Engineer: The target is a histidine phosphatase family protein from Roseibacillus: MELFLVRHGKAEDIAPDRTDAGRRLTSKGWKQARAVGRLLVELGHSPDLVLSSPRERARETAAGILHAAALPEQPVVQEWLDFHLHPETVMAELAALPAELERVVLVGHEPSFSALVNWLLGAEAGYCEMKKAALAHFQLAPPSRQGALLKMLVPPRVLIG

The starting nanobody, numbered sequentially, is: QVQLQESGGGLVQAGGSLRLSCAASEHWDIILSMGWFRQAPGKEREFVAAIRGFDDSTYYADSVKGRFTISRDNAKRTQYLQMSSLKPEDTAVYYCAASFLRGTDPRSNDYKYWGQGTQVTVSS

Predicted complex (target, then binder):
């Protein structure tokens, strides 16, 4: 399995409905999401599946990735990608996915995603940084901590200035 | 792994109707294609109908066009094959199939996931 962890793009400070969950991407956040999608296609990693946290900014990031990759489906929302993500739960959910899925994108949040990256590397917290729209690529053979290999960590500045 | 379960098969007289159902044990929301295939004794499994999960595009074998309708109900997480104007030639085991990949041709036998089948028998 090729796993792609994407922190949601830049979001507005205040949602139209005044909730954190309703905070939307800025225009920069949309550019970031599309740039991630284009990079995945350019690298030969067009996603088989894009999963998102229920937060609007994550769903919009996932939609931007799909659109830039010319993929017609909608993002699939997963509650286990929301705040307080547990790395063991993520691995169990990935292992339960249909075995034919090879390229899986997860869109989520900090500090959960940097914690997940550190955990997959066998490290404690504080050894990686995932800025908004950052992309981490792991090869999982199988979907487990023991099977994890970090292939790439790309800051958003590399995707767009 | 996802399990597919067919139901609704049985014995029906020629000209009659049956409705087949296919339920997925998990991952309904990410299935990209679902199909029905049939196999009569001593014959190869043949395509009957398919539906795409994201746009509900439908595909039919020429032998069933105008008689069979494929649909799905996302609330019930179930796919349906409505069979009408049944003929003795429609007698077969009917298999539900699913794929999670875009590249799967809906009409081909390249689906990864298959049900156990349900018998449909059309008497003259």
């Amino acid at each position: 399995m090729e796993l792609f962890l994407v922190r949601h793009g830049k979001a507005e400070d205040i949602a139209p409905d005044r909730t954190d969950a309703g905070r939307r991407l800025t225009s920069k956040g949309w550019k970031q999401a599309r740039a991630v999608g284009r990079l995945l296609v350019e690298l030969g990693h067009s996603p088989d599946l894009v999963l998102s946290s229920p937060r609007e900014r994550a769903r919009e990031t996932a939609a931007g990735i799909l659109h830039a990759a010319a993929l017609p489906e909608q993002p699939v929302v997963q509650e286990w990608l929301d705040f307080h993500l547990h790395p063991e739960t993520v691995m169990a959910e990935l292992a339960a996915l249909p075995a034919e899925l090879e390229r899986v994108v997860l869109v989520g949040h900090e500090p959960s995603f940097s914690a997940l990256v550190n955990w997959l590397l066998g490290a404690e917290a504080g050894y990686c940084e995932m800025k908004k729209a950052a992309l981490a690529h792991f090869q999982l053979a199988p979907p487990s901590r023991q099977g994890a290999l970090l292939k790439m960590l790309v800051p958003p500045r590399v995707l767009i200035g | 792994q996802v399990q597919l379960q067919e139901s609704g098969g049985g014995l029906v007289q020629a000209g009659g109707s049956l409705r087949l159902s296919c339920a997925a044990s998990e991952h309904w929301d990410i299935i990209l294609s679902m199909g029905w295939f049939r196999q009569a004794p001593g014959k190869e499994r043949e395509f009957v109908a398919a539906i795409r999960g994201f746009d509900d595009s439908t595909y039919y074998a020429d032998s069933v066009k105008g008689r069979f309708t494929i649909s799905r109900d996302n609330a019930k997480r179930t796919q349906y094959l409505q069979m009408s104007s049944l003929k003795p030639e429609d007698t077969a085991v009917y298999y539900c199939a699913a794929s999670f990949l875009r590249g799967t041709d809906p009409r081909s036998n390249d689906y990864k996931y298959w049900g156990q089948g349900t018998q449909v028998t059309v008497s003259s």

Analyst: Every structure and outcome here is a model's prediction, plausible but unconfirmed by experiment.

Engineer: What do Phe100Asp and Leu101Asp do in the binder's CDR3? Phe100 lies against the target's Pro98, Glu100 and Leu101, and the binder's Leu101 against Asp48 and Glu100.

Analyst: The modelled interaction gets much weaker, with no reliable pose. Two carboxylates replacing hydrophobic groups are probably repelled by this acidic patch.

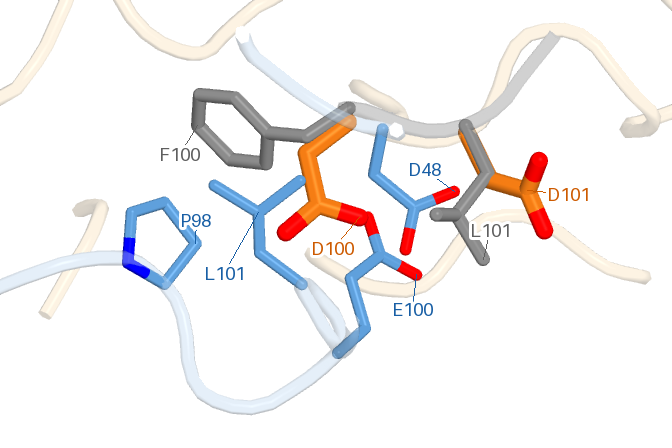
Phe100Asp and Leu101Asp overlaid on the earlier pose by target Asp48, Pro98, Glu100 and Leu101, with old side chains gray, new ones orange and target residues blue. Dashes in these pictures mark polar contacts in a single prediction; the text counts only contacts that most of the models share.

Engineer: What about Leu32Lys and Ser33Thr in CDR1, where neither residue has a steady contact?

Analyst: This mutant is a better predicted binder and becomes the working design. Lys32 hydrogen-bonds to the backbone of target Asp48, while Thr33 makes no lasting contact. A positive, hydrogen-bonding group plausibly suits the acidic surroundings, though the pair's effects can't be separated.

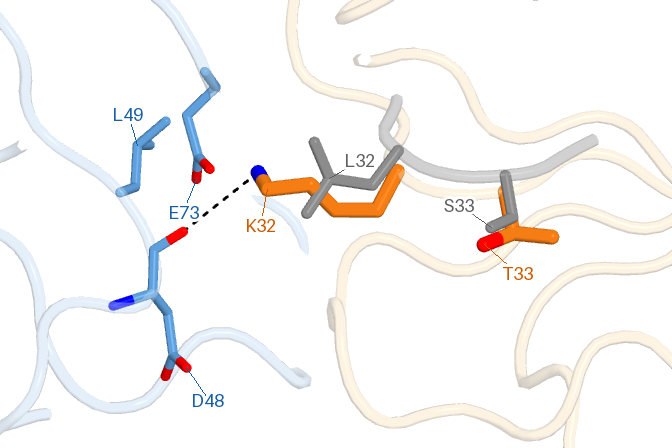
Leu32Lys and Ser33Thr, with target Asp48, Leu49 and Glu73.

Engineer: And His27Phe with Phe100Ala? His27 in CDR1 hydrogen-bonds to the target's Ala96 backbone and touches Leu97 and Pro98. Phe100 also meets Pro98, and bonds to Glu100 through its backbone.

Analyst: Predicted binding is about level, so the working design stays. Phe27 covers target residues 96 to 98 without the hydrogen bond, and Ala100 keeps phenylalanine's partners. Binder Lys32 loses its bond, while Gln1 and Val2 reach Pro98. The large ring at 100 may be dispensable, or gains may offset losses.

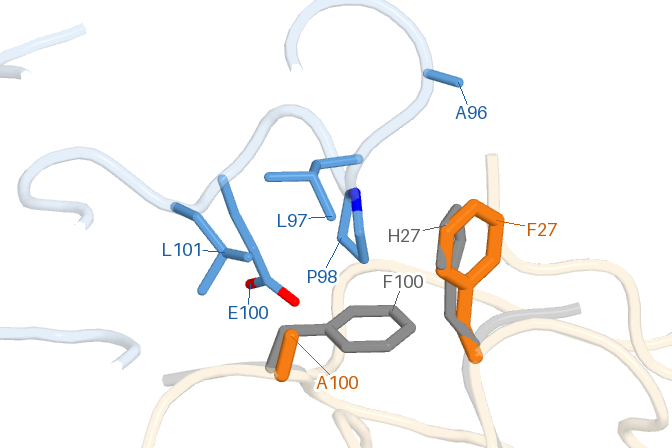
Phe100Ala and His27Phe, with target Ala96, Leu97, Pro98, Glu100 and Leu101.

Engineer: How about Lys32Arg and Phe54Val? Lys32 holds the target's Asp48 backbone, and Phe54 in CDR2 rests on Pro72 and Glu73.

Analyst: The prediction hardly moves, and neither is kept. Arg32 retains the bond and adds a salt bridge to target Glu73, while Val54 falls out of contact. The new charge pair may compensate for the missing ring.

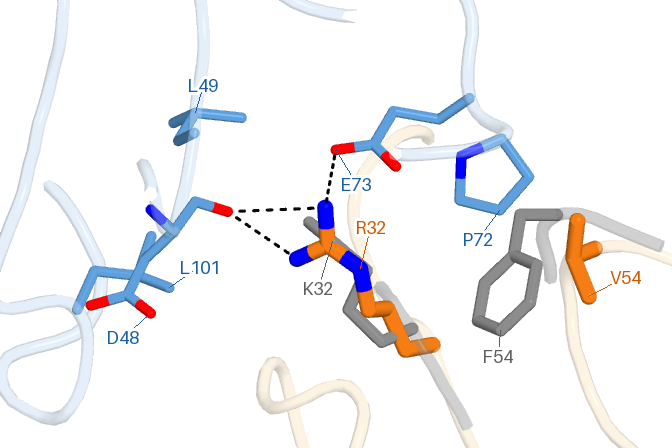
Lys32Arg and Phe54Val, with target Asp48, Pro72 and Glu73.

Engineer: Take Leu101Phe and Arg102Lys. The binder's leucine now touches target Glu100 and Leu101, and Arg102 lies along Leu71 and forms a salt bridge with Glu73.

Analyst: That is a far poorer predicted binder, without a dependable pose. Since the positive charge survives, shape is a likelier cause, perhaps a ring that fits badly at 101.

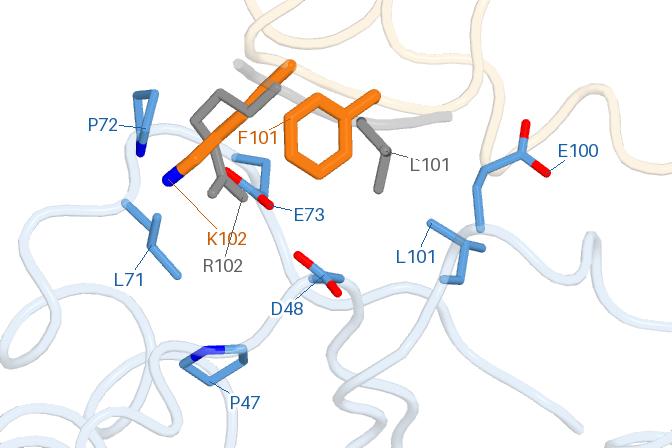
Arg102Lys and Leu101Phe, with target Asp48, Leu71, Glu73 and Glu100.

Engineer: What of His27Tyr and Leu101Lys? The histidine sits along target residues 96 to 98, and the leucine against target Glu100 and Leu101.

Analyst: The modelled interaction weakens. Tyr27 keeps the Ala96 hydrogen bond, and Lys101 gains a salt bridge to target Glu102 but leaves target Leu101. Binder Gln1 loses its bonds to the target backbone, and Ile30 loses Pro98. The added charge pair apparently doesn't repay these losses.

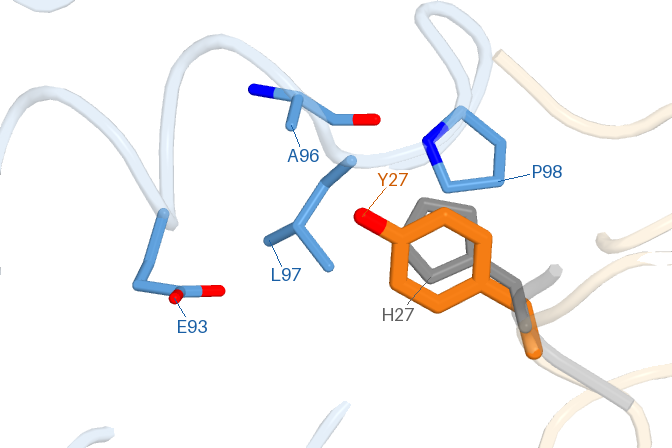
His27Tyr, with target Ala96, Leu97 and Pro98.

Engineer: Suppose we combine Ile30Trp and Phe54Ile. Ile30 in CDR1 nestles among the target's Leu49, Val76 and Pro98, and Phe54 covers Pro72 and Glu73.

Analyst: Predicted binding drops sharply. Trp30 additionally reaches Leu97, and Ile54 keeps only Pro72. Binder His27 loses Leu97 and Lys32 loses its hydrogen bond, suggesting that the bulky indole displaces its loop neighbours.

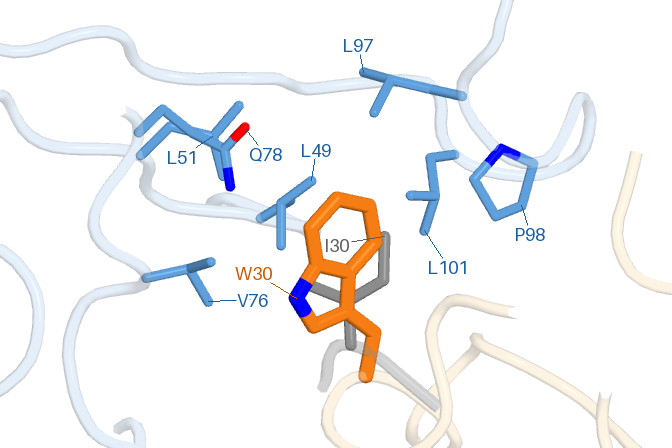
Ile30Trp, with target Leu49, Val76, Leu97 and Pro98.

Engineer: And Lys32Arg with Phe54Ser, again replacing the lysine at the target's Asp48 and the ring on Pro72 and Glu73?

Analyst: It comes out roughly even in the model, so we keep the working design. Arg32 again bridges to target Glu73, and Ser54 has no steady partner. Serine and valine fare alike, so position 54 seems tolerant, at least alongside Arg32.

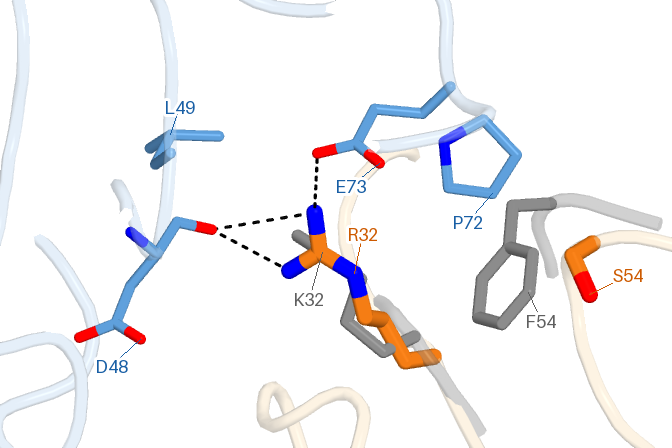
Lys32Arg and Phe54Ser, with target Asp48, Pro72 and Glu73.

Engineer: What happens with Ile30Leu and Leu101Val? Ile30 meets target Leu49, Val76 and Pro98, and the binder's Leu101 meets target Glu100 and Leu101.

Analyst: The mutant is a poorer predicted binder. Leu30 no longer reaches Pro98, and the shorter Val101 touches only Glu100. Both remain hydrophobic, so branching and reach probably matter too.

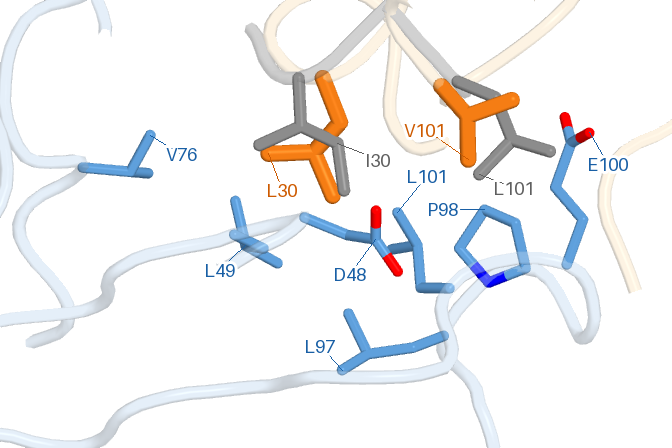
Ile30Leu and Leu101Val, with target Leu49, Val76, Pro98, Glu100 and Leu101.

Engineer: How do Phe100Trp and Lys112Arg fare? Both CDR3 residues touch the target's Glu100, and Phe100 also contacts its Pro98 and Leu101.

Analyst: Much weaker binding is predicted, and no trustworthy pose emerges. Tryptophan may be too large for a site that accepts alanine, although Arg112 could contribute.

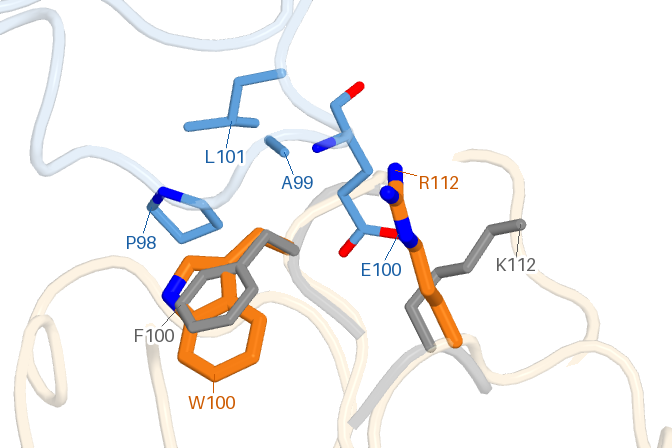
Phe100Trp and Lys112Arg, with target Pro98, Glu100 and Leu101.

Engineer: What about Gly53Trp in CDR2 and Gly103Ser in CDR3? Neither glycine has a steady contact.

Analyst: The modelled interaction gets stronger, and both enter the working design. Neither new residue settles against the target, though the binder's Leu101 regains Asp48. Contacts explain little here; replacing flexible glycines might steady the loops.

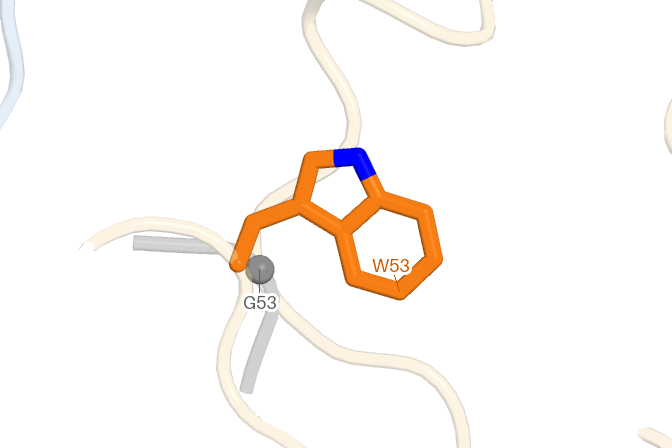
Gly53Trp, with no target residue near enough to be drawn.

Engineer: And Ile30Met with Lys112Ile? Ile30 occupies the target's Leu49, Val76 and Pro98 patch, and Lys112 leans on Glu100.

Analyst: This pair makes a poorer predicted binder. Met30 trades Pro98 for Leu97, and binder Gln1 loses its bond to Ala99. Ile112 still touches Glu100 but offers no positive charge. Either the altered fit or the lost charge could be responsible.

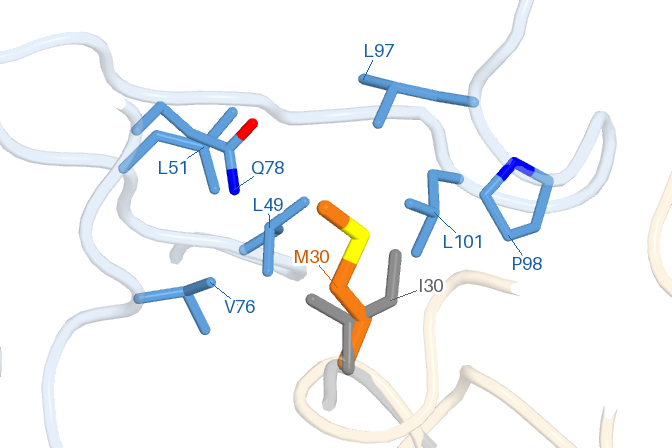
Ile30Met, with target Leu49, Val76, Leu97 and Pro98.

Engineer: Consider Phe100Trp and Tyr113Lys. Phe100 spans target Pro98, Glu100 and Leu101, while Tyr113 in CDR3 touches Pro98 and Glu100 and hydrogen-bonds to the Ala99 backbone.

Analyst: Binding weakens in the model. Trp100 retains only Pro98, and Lys113 finds no stable partner. Both substitutions seem to loosen the grip on this target loop.

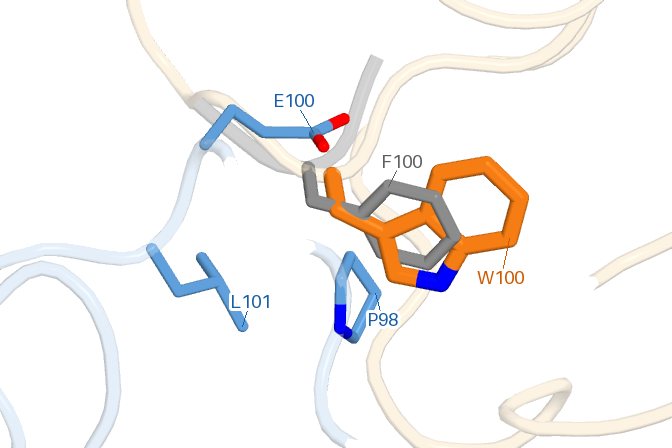
Phe100Trp, with target Pro98, Glu100 and Leu101.

Engineer: What do Phe100Ile and Leu101Val give? The phenylalanine has those same partners, and the leucine touches target Asp48 and Glu100.

Analyst: They give a far poorer predicted binder with no credible pose. Adjacent side chains that branch close to the backbone may distort CDR3. Val101 has appeared in a weaker mutant already, so Ile100 can't be singled out.

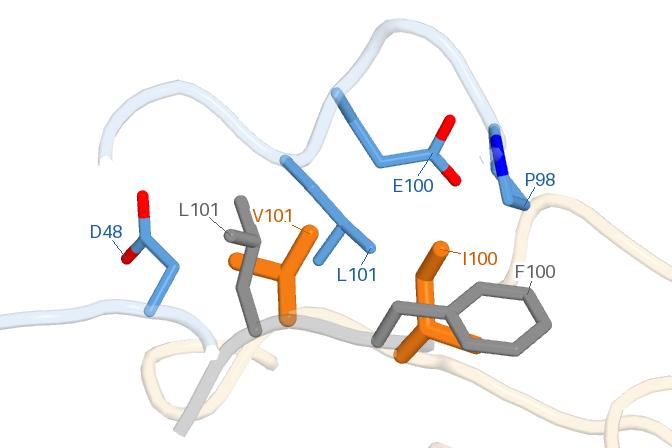
Phe100Ile and Leu101Val, with target Asp48, Pro98, Glu100 and Leu101.

Engineer: How about Ile30Tyr and Arg102Val? Ile30 contacts target Leu49, Val76 and Pro98; Arg102 contacts Leu71 and Pro72 and pairs with Glu73.

Analyst: The computed interaction is weaker. Tyr30 adds target Leu51, Leu97 and a hydrogen bond to Gln78, but loses Pro98. Val102 keeps only Pro72. As with Trp30, binder His27 and Lys32 each lose a contact, again suggesting that a large ring crowds CDR1.

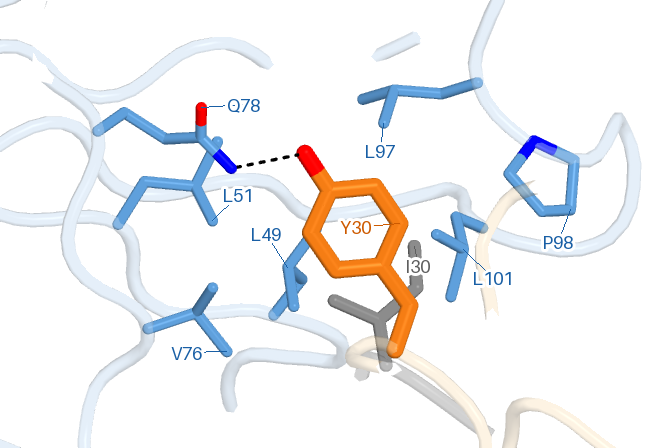
Ile30Tyr, with target Leu49, Leu51, Val76, Gln78, Leu97 and Pro98.

Engineer: And Arg102Ile with Tyr113Phe? That replaces the arginine paired with target Glu73 and the tyrosine bonded to the Ala99 backbone.

Analyst: Predicted binding is essentially unchanged, and neither carries forward. Ile102 only grazes Leu71, and Phe113 stays on Pro98 and Glu100 without the hydrogen bond. Binder Lys32 now touches Glu73, perhaps compensating. Neither lost polar contact looks essential.

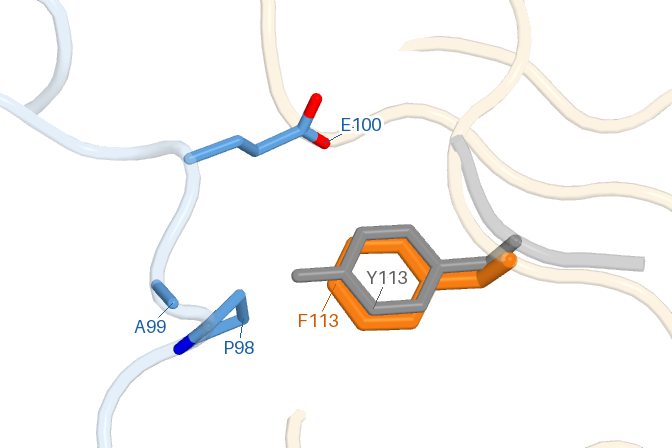
Tyr113Phe, with target Pro98, Ala99 and Glu100.

Engineer: What about Lys32His and Tyr113Arg? Lys32 bonds to the target's Asp48 backbone, and Tyr113 lies along Pro98, Ala99 and Glu100.

Analyst: The modelled interaction strengthens, making this the working design. His32 rests against target Glu73 and hydrogen-bonds to it, and Arg113 forms a salt bridge with Glu100, which binder Phe100 releases. Engaging both glutamates probably outweighs the lost contacts, though neither substitution is tested alone.

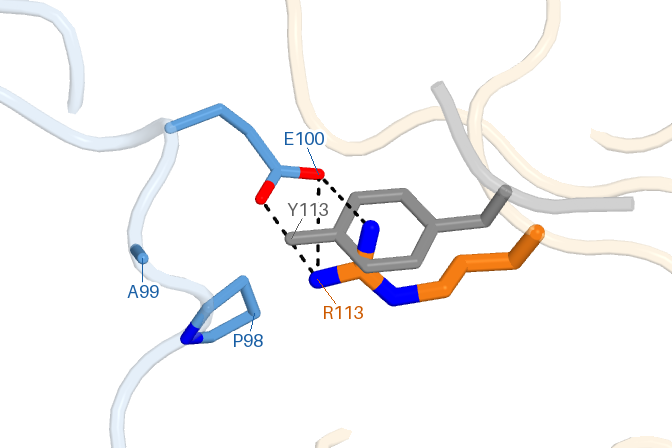
Tyr113Arg, with target Pro98, Ala99 and Glu100.

Engineer: And Leu101Phe with Arg113Lys? Both current residues meet target Glu100, the leucine by packing and the arginine through its salt bridge.

Analyst: Predicted binding falls steeply. Phe101 still touches Glu100, but Lys113 again has no steady contact. Arginine's longer reach and broader charged tip may be what makes the bridge possible. Phe101 also appears in an earlier, much weaker mutant, so it may share the blame.

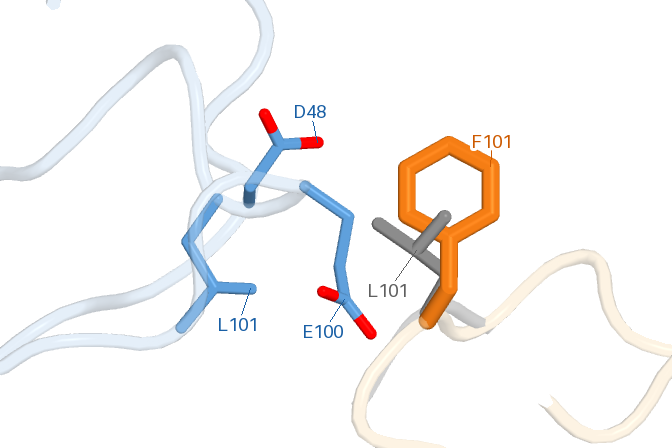
Leu101Phe, with target Asp48, Glu100 and Leu101.

Engineer: Which design is best overall?

Analyst: The one carrying Leu32His, Ser33Thr, Gly53Trp, Gly103Ser and Tyr113Arg. It is a far better predicted binder than the start, with a confidently modelled interface: QVQLQESGGGLVQAGGSLRLSCAASEHWDIIHTMGWFRQAPGKEREFVAAIRWFDDSTYYADSVKGRFTISRDNAKRTQYLQMSSLKPEDTAVYYCAASFLRSTDPRSNDYKRWGQGTQVTVSS

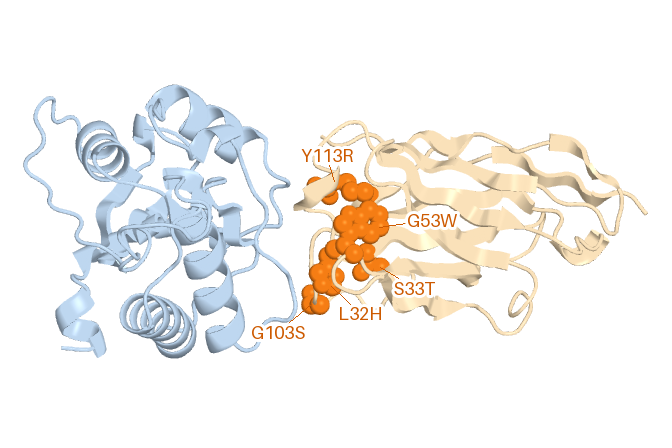
The final complex, with the target pale blue, the binder pale orange and side chains that differ from the start as orange spheres.

Engineer: So what does this target want from a binder?

Analyst: The predictions favor well-fitted hydrophobic side chains flanked by partners for its acidic residues. Keep binder Ile30 against target Leu49, Val76 and Pro98, and binder Leu101 against Glu100. Every mutant altering either is predicted to be weaker, though each includes a second substitution.

Around them, the model favors histidine at binder position 32 for target Glu73 and arginine at 113 for Glu100. Binder His27 holds the Ala96 backbone, Phe54 covers Pro72, Phe100 covers Pro98, and Arg102 pairs with Glu73, but each can be replaced in some combination without predicted loss. Trp53 and Ser103 seem to help indirectly as a pair.

The predictions argue against aspartates at binder positions 100 and 101, large rings at 30 or 101, tryptophan at 100 and lysine at 113.